# Mutating a nanobody against Xanthomonas LpxA

The target is acyl-[acyl-carrier-protein]--UDP-N-acetylglucosamine O-acyltransferase (LpxA) from Xanthomonas campestris pv. campestris. The site spans strands, loops and a helical stretch, mixing hydrophobic patches with acidic side chains.

Target sequence: MRDQAPLIHPTAVIDPAARLASDVRVGAFSLIGADVEIGAGTEVGPHCSIHGPTRIGSNNRFIGHAAIGGEPQDKKYAGERTELVIGNGNVIREFVTINRGTGGGGGITVVGDDNWMLAYTHVAHDCHVGNHCVFSNNTTLAGHVTVGDYVIISGFAGAHQFCRIGAHAFLGMGALTNGDVPPFTMVGSDSLGRPRGINSEGLKRRGFDAERISAIKRAYRTLYVAGLPLAEAKLQLAEQARDSDDVRGLLEFIEAAERPLLR

Starting nanobody: QVQLQESGGGLVQAGGSLRLSCTTSGFAYSSFRISWFRQAPGEEREFVGAIYRNVDRTDYADSVKGRFTISRDNAKNTFYLQMNSLKTEDTAVYYCAREYFGRQKEPKAVWGQGTQVTVSS

The predicted pose of the binder on its target:
Amino acid sequence: MRDQAPLIHPTAVIDPAARLASDVRVGAFSLIGADVEIGAGTEVGPHCSIHGPTRIGSNNRFIGHAAIGGEPQDKKYAGERTELVIGNGNVIREFVTINRGTGGGGGITVVGDDNWMLAYTHVAHDCHVGNHCVFSNNTTLAGHVTVGDYVIISGFAGAHQFCRIGAHAFLGMGALTNGDVPPFTMVGSDSLGRPRGINSEGLKRRGFDAERISAIKRAYRTLYVAGLPLAEAKLQLAEQARDSDDVRGLLEFIEAAERPLLR
Amino acid sequence: QVQLQESGGGLVQAGGSLRLSCTTSGFAYSSFRISWFRQAPGEEREFVGAIYRNVDRTDYADSVKGRFTISRDNAKNTFYLQMNSLKTEDTAVYYCAREYFGRQKEPKAVWGQGTQVTVSS
């Protein structure tokens, strides 16, 4: 057994005030700032920078060359204390950037658990990312974007500022959404990124049975296919929600909207 | 239509304890935090504390740190506010909210109807 093998590479620069769990690994040429906490089992690869205030949970893997907790890329940011919180079990690939929040935007950026962020993904200030998401290469989230659980964003896809992407949504390659994407919705790869149905394959992989998927598909048709004004669609969705928690969640998403749904 | 339902309010003597409950649905479909707010008569609604859905984090207002604890029971879709060492200034209507971050002072949220807590001396 090699008891003297260092967990912290000699070239890493770790501020003495940083709080790392005793088994955290830090690779060559990585920088960890003062107001950073890192949980057990997390591995930080080479050439990463992690700036505080940042809290990182357990069993995360930063592969290398990631810039975590950097200042918001917002001209209104004036140096105020803002935060980044990252949960557990995330895999963060090369050249991923995740910024802290802004004072005007609630002060915090949040990334949940078990997400895969592939190379060149950008998570801007004040984003709130859920769990079990996959962000392919060059995924770009502008400021104040909310992403639900089990969202898949294909390469070069992303969202404009203040948009919400509902749970189980799928964004096709190159789709850049400028409206809220309801839960379960598949967004096409065309230049406008329009809804193209529900993410049936994703739902099946998550254990949704045929009855649940059928209810979700009916809700999608009510919302996008029936040609109803939104107010009338909501009334029909309220009726459907009586028999489906998934439709109830969809309706709650729609009713919380501050921006138009993606069309 | 799903709403948040608070319960557990009542009358309690100063120094006592009370546990509030908040039951909600739909929480799993978006990145939310569950927050507790309170409002005394003639005052603005005040943040009390929050628990995040997708990270192991709780936040508390300075006025309640060390006395109040937020927890959850995922099996019941229920969130709790355990209030200990209660003071008369804790008297208020307590609200549970599913909160969205925004730029406004008050959270954008789906609100419950509130539950009264009265702390007597």

Every structure and outcome here comes from computation, not measurement. Numbering is sequential along each chain, with no antibody scheme. Each mutant is made from, and compared with, the incumbent, the best design so far.

## Y52A+R98F

Q: What happens with alanine replacing Tyr52 in CDR2 and phenylalanine replacing Arg98 in CDR3?

A: The mutant scores far below the incumbent. Tyr52 rests on target Ile108 and Val110, while Arg98 grazes target Glu252. Losing hydrophobic cover and a complementary charge could both hurt, but the mutant cannot be placed reliably.

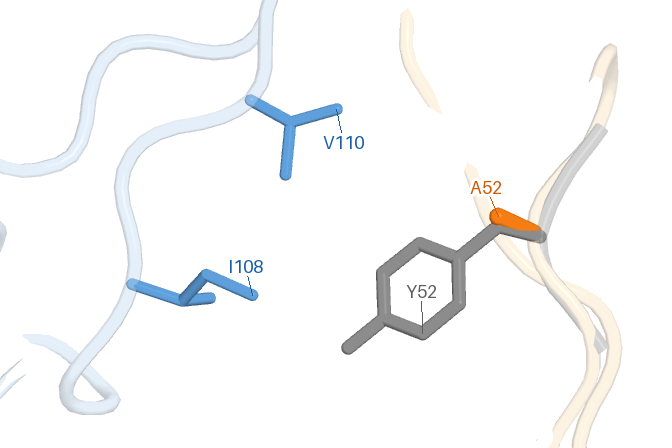
Y52A is laid onto the incumbent's pose near target Ile108 and Val110, with the old side chain gray, the new orange and target residues blue. In every panel, a dashed line is a polar contact in that particular model; the text follows the consensus of the predictions, so the two can differ.

## Y29K+F101V

Q: How do lysine at CDR1 position 29 and valine at CDR3 position 101 fare?

A: They are inferior by the score, with no dependable pose. Tyr29 lies against target Ala167, Phe184 and Gly249, and Phe101 against target His128. Broad rings probably cover these surfaces better than a charged chain or a short branch.

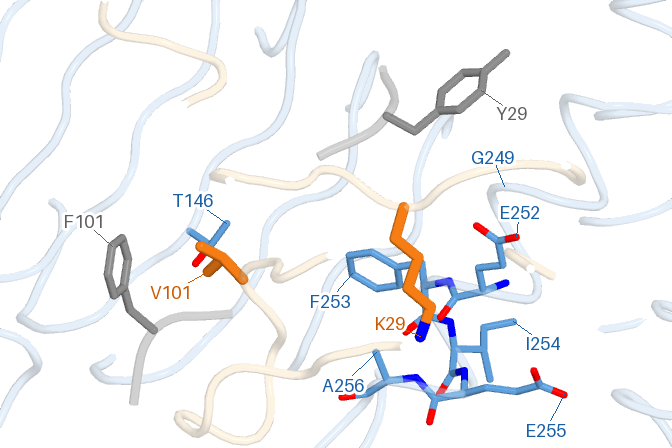
Y29K+F101V is laid onto the incumbent's pose, with target Thr146, Gly249 and Glu252.

## S31R+R98K

Q: What if CDR1's Ser31 becomes arginine and Arg98 becomes lysine?

A: This mutant scores below the incumbent. Ser31 has no lasting partner, and the mutant's placement is uncertain. Arginine may be too bulky there, or lysine may approach target Glu252 less well than Arg98 does.

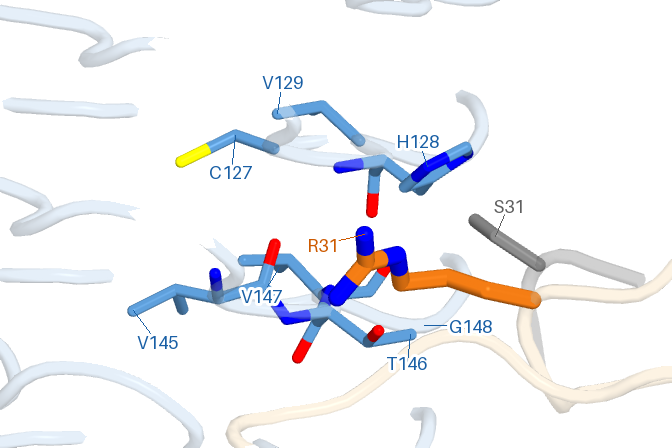
S31R is overlaid on the incumbent's pose near target His128, Thr146 and Val147.

## S31G+R53S

Q: What comes of shrinking Ser31 to glycine and CDR2's Arg53 to serine?

A: The result is inferior by the score. Serine cannot replace Arg53's salt bridge to target Asp149, and glycine may loosen CDR1. Without a trustworthy pose, either explanation is tentative.

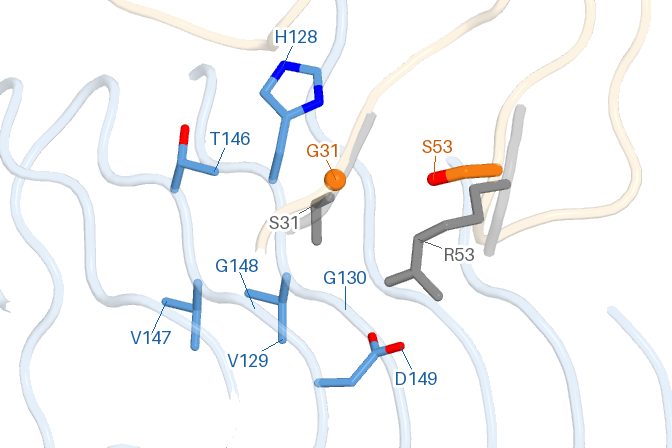
S31G+R53S is shown with target His128, Thr146 and Asp149.

## Y52I+V55Y

Q: How does CDR2 respond to isoleucine at 52 and tyrosine at 55?

A: The mutant is far inferior by the score, and its pose is unresolved. Binder Tyr52 and Val55 together cover target Val85, Ile108 and Val110. The replacements can also pack against hydrophobic surfaces, so shape may be the problem.

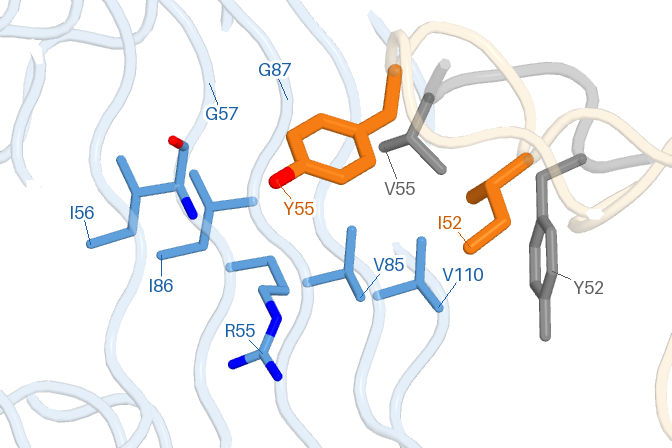
Y52I+V55Y appears with target Val85, Ile86 and Val110.

## Y29R+Y52M

Q: What if Tyr29 and Tyr52 give way to arginine and methionine?

A: The pair scores far below the incumbent, again without a reliable pose. It removes the rings facing target Phe184 and Val110. Every mutant lacking Tyr52 has fallen steeply, suggesting that this ring matters, although none changes it alone.

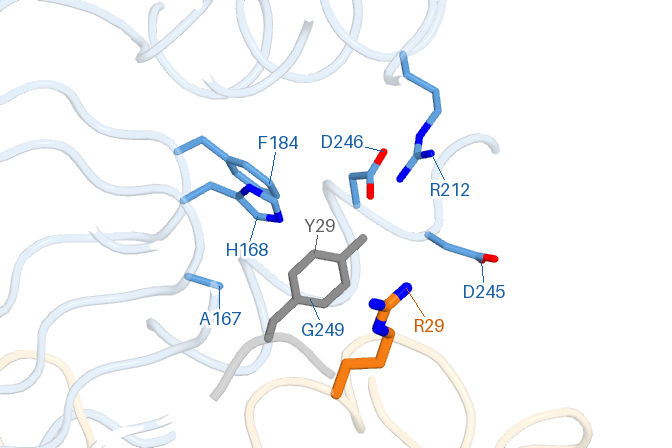
Y29R is laid onto the incumbent's pose near target Ala167, Phe184 and Asp246.

## N54F+F101W

Q: What do phenylalanine at CDR2 position 54 and tryptophan at 101 bring?

A: They score below the incumbent. Asn54 hydrogen-bonds to the backbone of target Val129, which a phenylalanine side chain cannot do. Tryptophan might also crowd target His128, though the new contacts are uncertain.

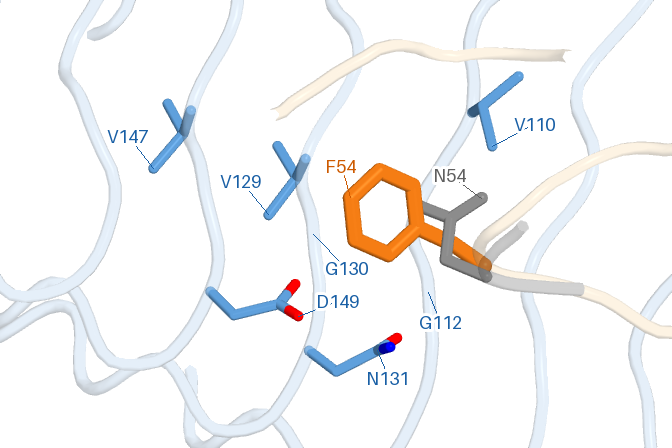
N54F is overlaid on the incumbent's pose near target Val129, Gly130 and Asn131.

## S31V+N54F

Q: And if N54F is paired with valine at 31?

A: This too is inferior by the score, with no settled pose. Ser31 has no steady contact to lose, and both Phe54 mutants give up the bond to target Val129, hinting that position 54 prefers a polar group.

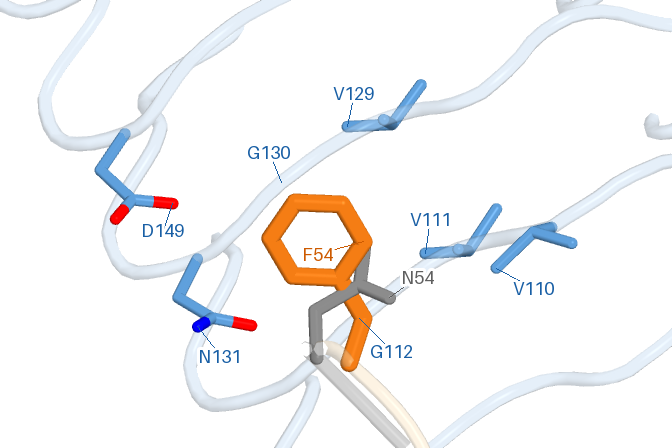
N54F is shown with target Val110, Val129 and Asn131.

## G26Q+E106K

Q: What follows from glutamine at CDR1 position 26 and lysine at CDR3 position 106?

A: The mutant scores above the incumbent, and both mutations carry forward. Gly26 skims target Glu252, whereas Gln26 skims target Asp245. Position 106 has no stable partner either way, though the charge reversal may suit this acidic site.

Elsewhere, binder Ser30 gains contact with target Phe253, and binder Tyr100 packs against and hydrogen-bonds to target Glu252. These gains may outweigh the loss of binder Arg57's packing on target Val85 and binder Lys108's salt bridge to target Glu258.

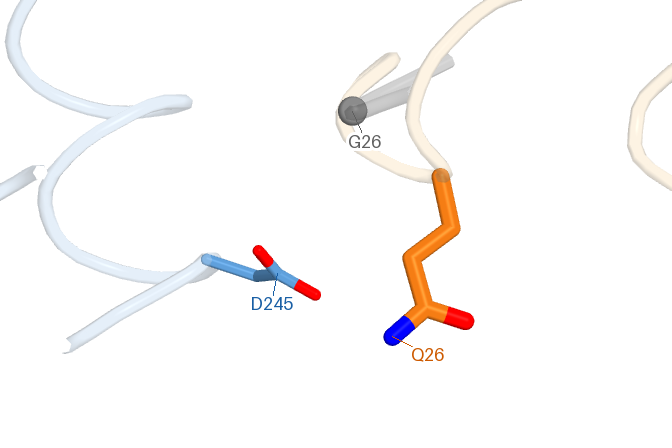
G26Q is shown near target Asp245, with the old binder laid onto the new pose.

## Y100P+Q104R

Q: How does CDR3 fare with proline at 100 and arginine at 104?

A: The mutant is far inferior by the score. Proline loses Tyr100's hydrogen bond to target Glu252 and its packing on Glu252 and Ala256, and may distort the loop. The pose changes: where binder Gln104 brushes target Glu258, Arg104 instead meets target Gly104.

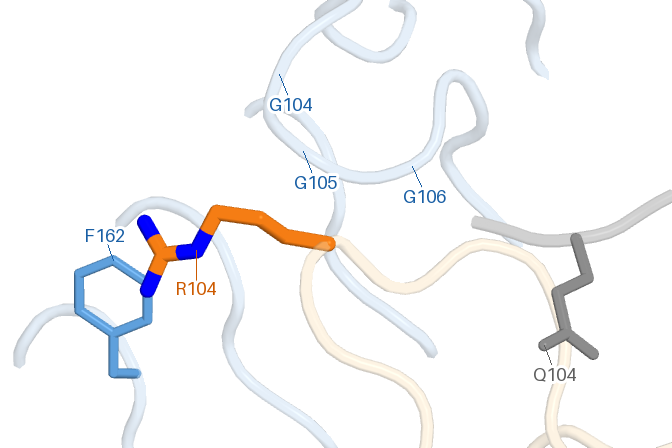
Q104R is shown near target Gly104 and Phe162, with the old binder laid onto the new pose.

## R53K+G102L

Q: What if Arg53 becomes lysine and CDR3's Gly102 becomes leucine?

A: The pair scores below the incumbent. Lys53 keeps the salt bridge to target Asp149, and Leu102 presses on target Glu258, where glycine only grazes that residue and Phe162. These contacts do not explain the decline.

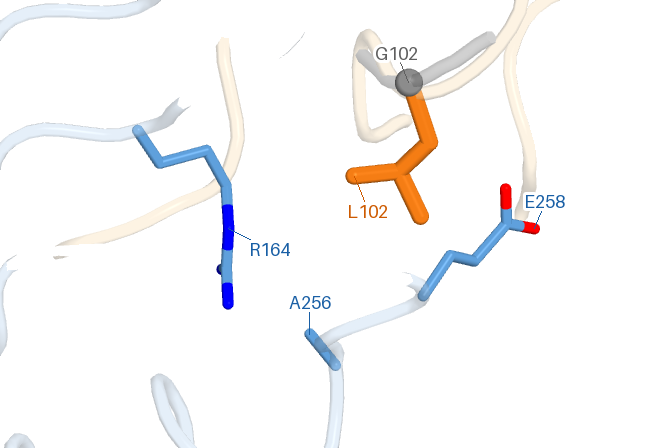
G102L appears with target Arg164, Ala256 and Glu258.

## Q26G+R57Y

Q: What happens when glycine returns to 26 and CDR2's Arg57 becomes tyrosine?

A: The mutant scores far below the incumbent and cannot be positioned confidently. Gln26 only brushes target Asp245, whereas Arg57 forms a salt bridge with target Glu83 and leans on Ile108. Losing the charge pair seems the likelier cause, but the mutations are not tested separately.

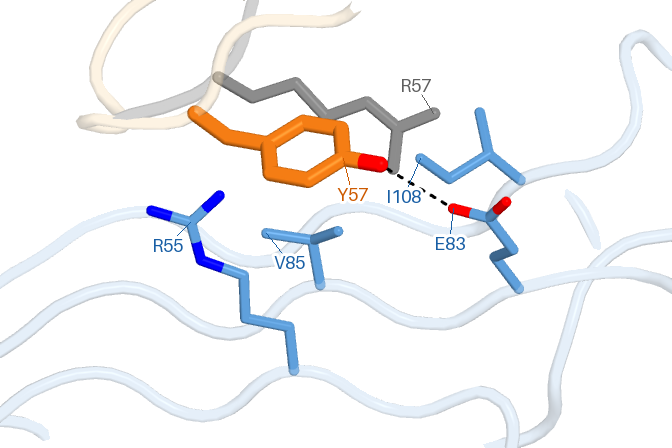
R57Y is shown with target Glu83, Val85 and Ile108.

## R53A+D56E

Q: What do alanine at 53 and glutamate at 56 do in CDR2?

A: They are inferior by the score. Ala53 loses the bridge to target Asp149, and position 56 trades a faint contact with target Arg55 for one with target Asn88. The pose shifts, parting binder Tyr29 from target Phe184 and Asp246, and binder Ser30 from target Phe253. The bridge may therefore help hold CDR1 in place too.

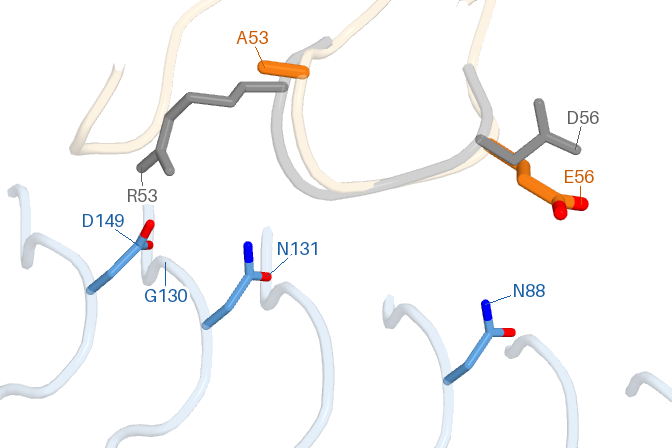
R53A+D56E appears with target Asn88, Asn131 and Asp149.

## S31P+Q104R

Q: What if proline goes at 31, alongside arginine at 104?

A: The mutant is far superior by the score and becomes the incumbent. Unlike serine, Pro31 nestles against target His128, Thr146 and Val147, while Arg104, like glutamine, only skims target Glu258. Proline's compact ring may fit this surface and stiffen CDR1 as arginine, glycine and valine cannot, although its effect is not isolated.

The gain comes despite binder Arg103 nearing the like-charged target Arg259, and binder Phe32 and Asn54 losing their packing on target His128 and Gly130, respectively. Since Q104R is tolerated here, Y100P probably explains the earlier pairing's fall.

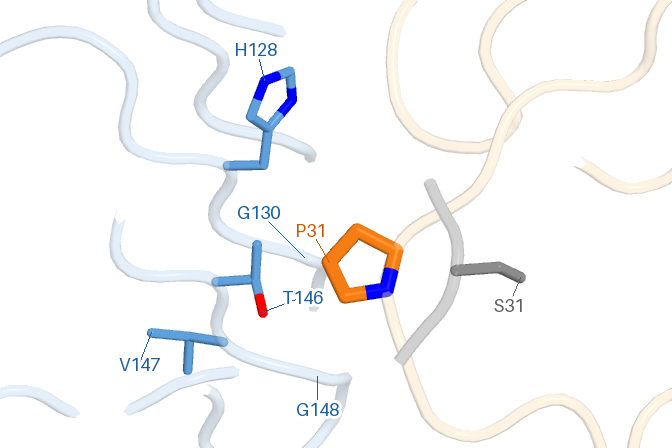
S31P is shown with target His128, Thr146 and Val147.

## P107G+K108Y

Q: How do glycine at 107 and tyrosine at 108 affect CDR3?

A: The mutant scores about level with the incumbent, which stays. Neither residue at 107 engages the target steadily, and Tyr108 rests on target Ala256 as lysine does. Nearby changes may cancel out. Binder Arg103 leaves target Phe162 and Arg259 and hydrogen-bonds to the Ala256 backbone, while binder Arg104 takes over Phe162 and bonds through its backbone to target Glu258.

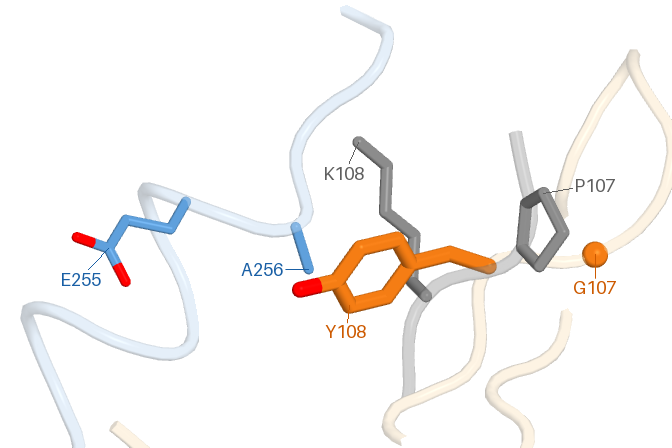
P107G+K108Y appears with target Glu255 and Ala256.

## The resulting design

The best design carries G26Q+S31P+Q104R+E106K. It scores far above the start and has a confidently predicted interface.

Its sequence: QVQLQESGGGLVQAGGSLRLSCTTSQFAYSPFRISWFRQAPGEEREFVGAIYRNVDRTDYADSVKGRFTISRDNAKNTFYLQMNSLKTEDTAVYYCAREYFGRRKKPKAVWGQGTQVTVSS

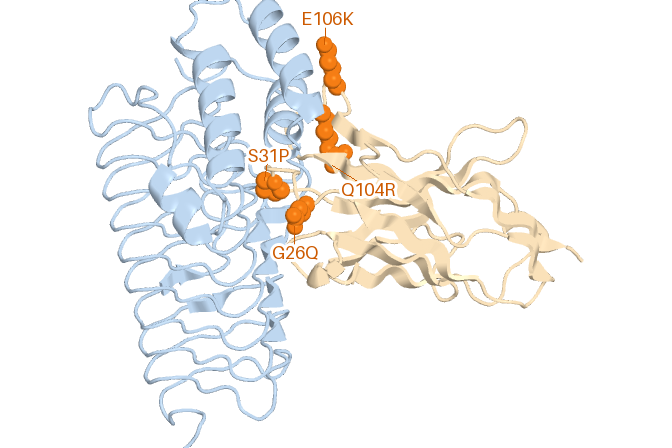
The whole complex shows the target in pale blue and the binder in pale orange, with side chains that differ from the start as orange spheres.

## What this target wants

Because mutations come in pairs, preferences at single positions are inferences. In CDR1, the predictions favor a compact proline at 31 and tyrosine at 29, which covers target Ala167, Pro183, Phe184 and Gly249 and hydrogen-bonds to Asp246.

In CDR2, they favor an aromatic ring at 52 and a small hydrophobic side chain at 55 over target Val110. Polar Asn54 bonds to target Asn131 in the final model, and arginines at 53 and 57 pair with target Asp149 and Glu83.

In CDR3, they favor positive Arg98 and hydrogen-bonding Tyr100 at target Glu252, with Phe101 against target His128. Positions 107 and 108 appear more tolerant.

The predictions argue against stripping the interface tyrosines, removing CDR2's positive charges, putting bulky rings at 54 or 55, or placing proline at 100.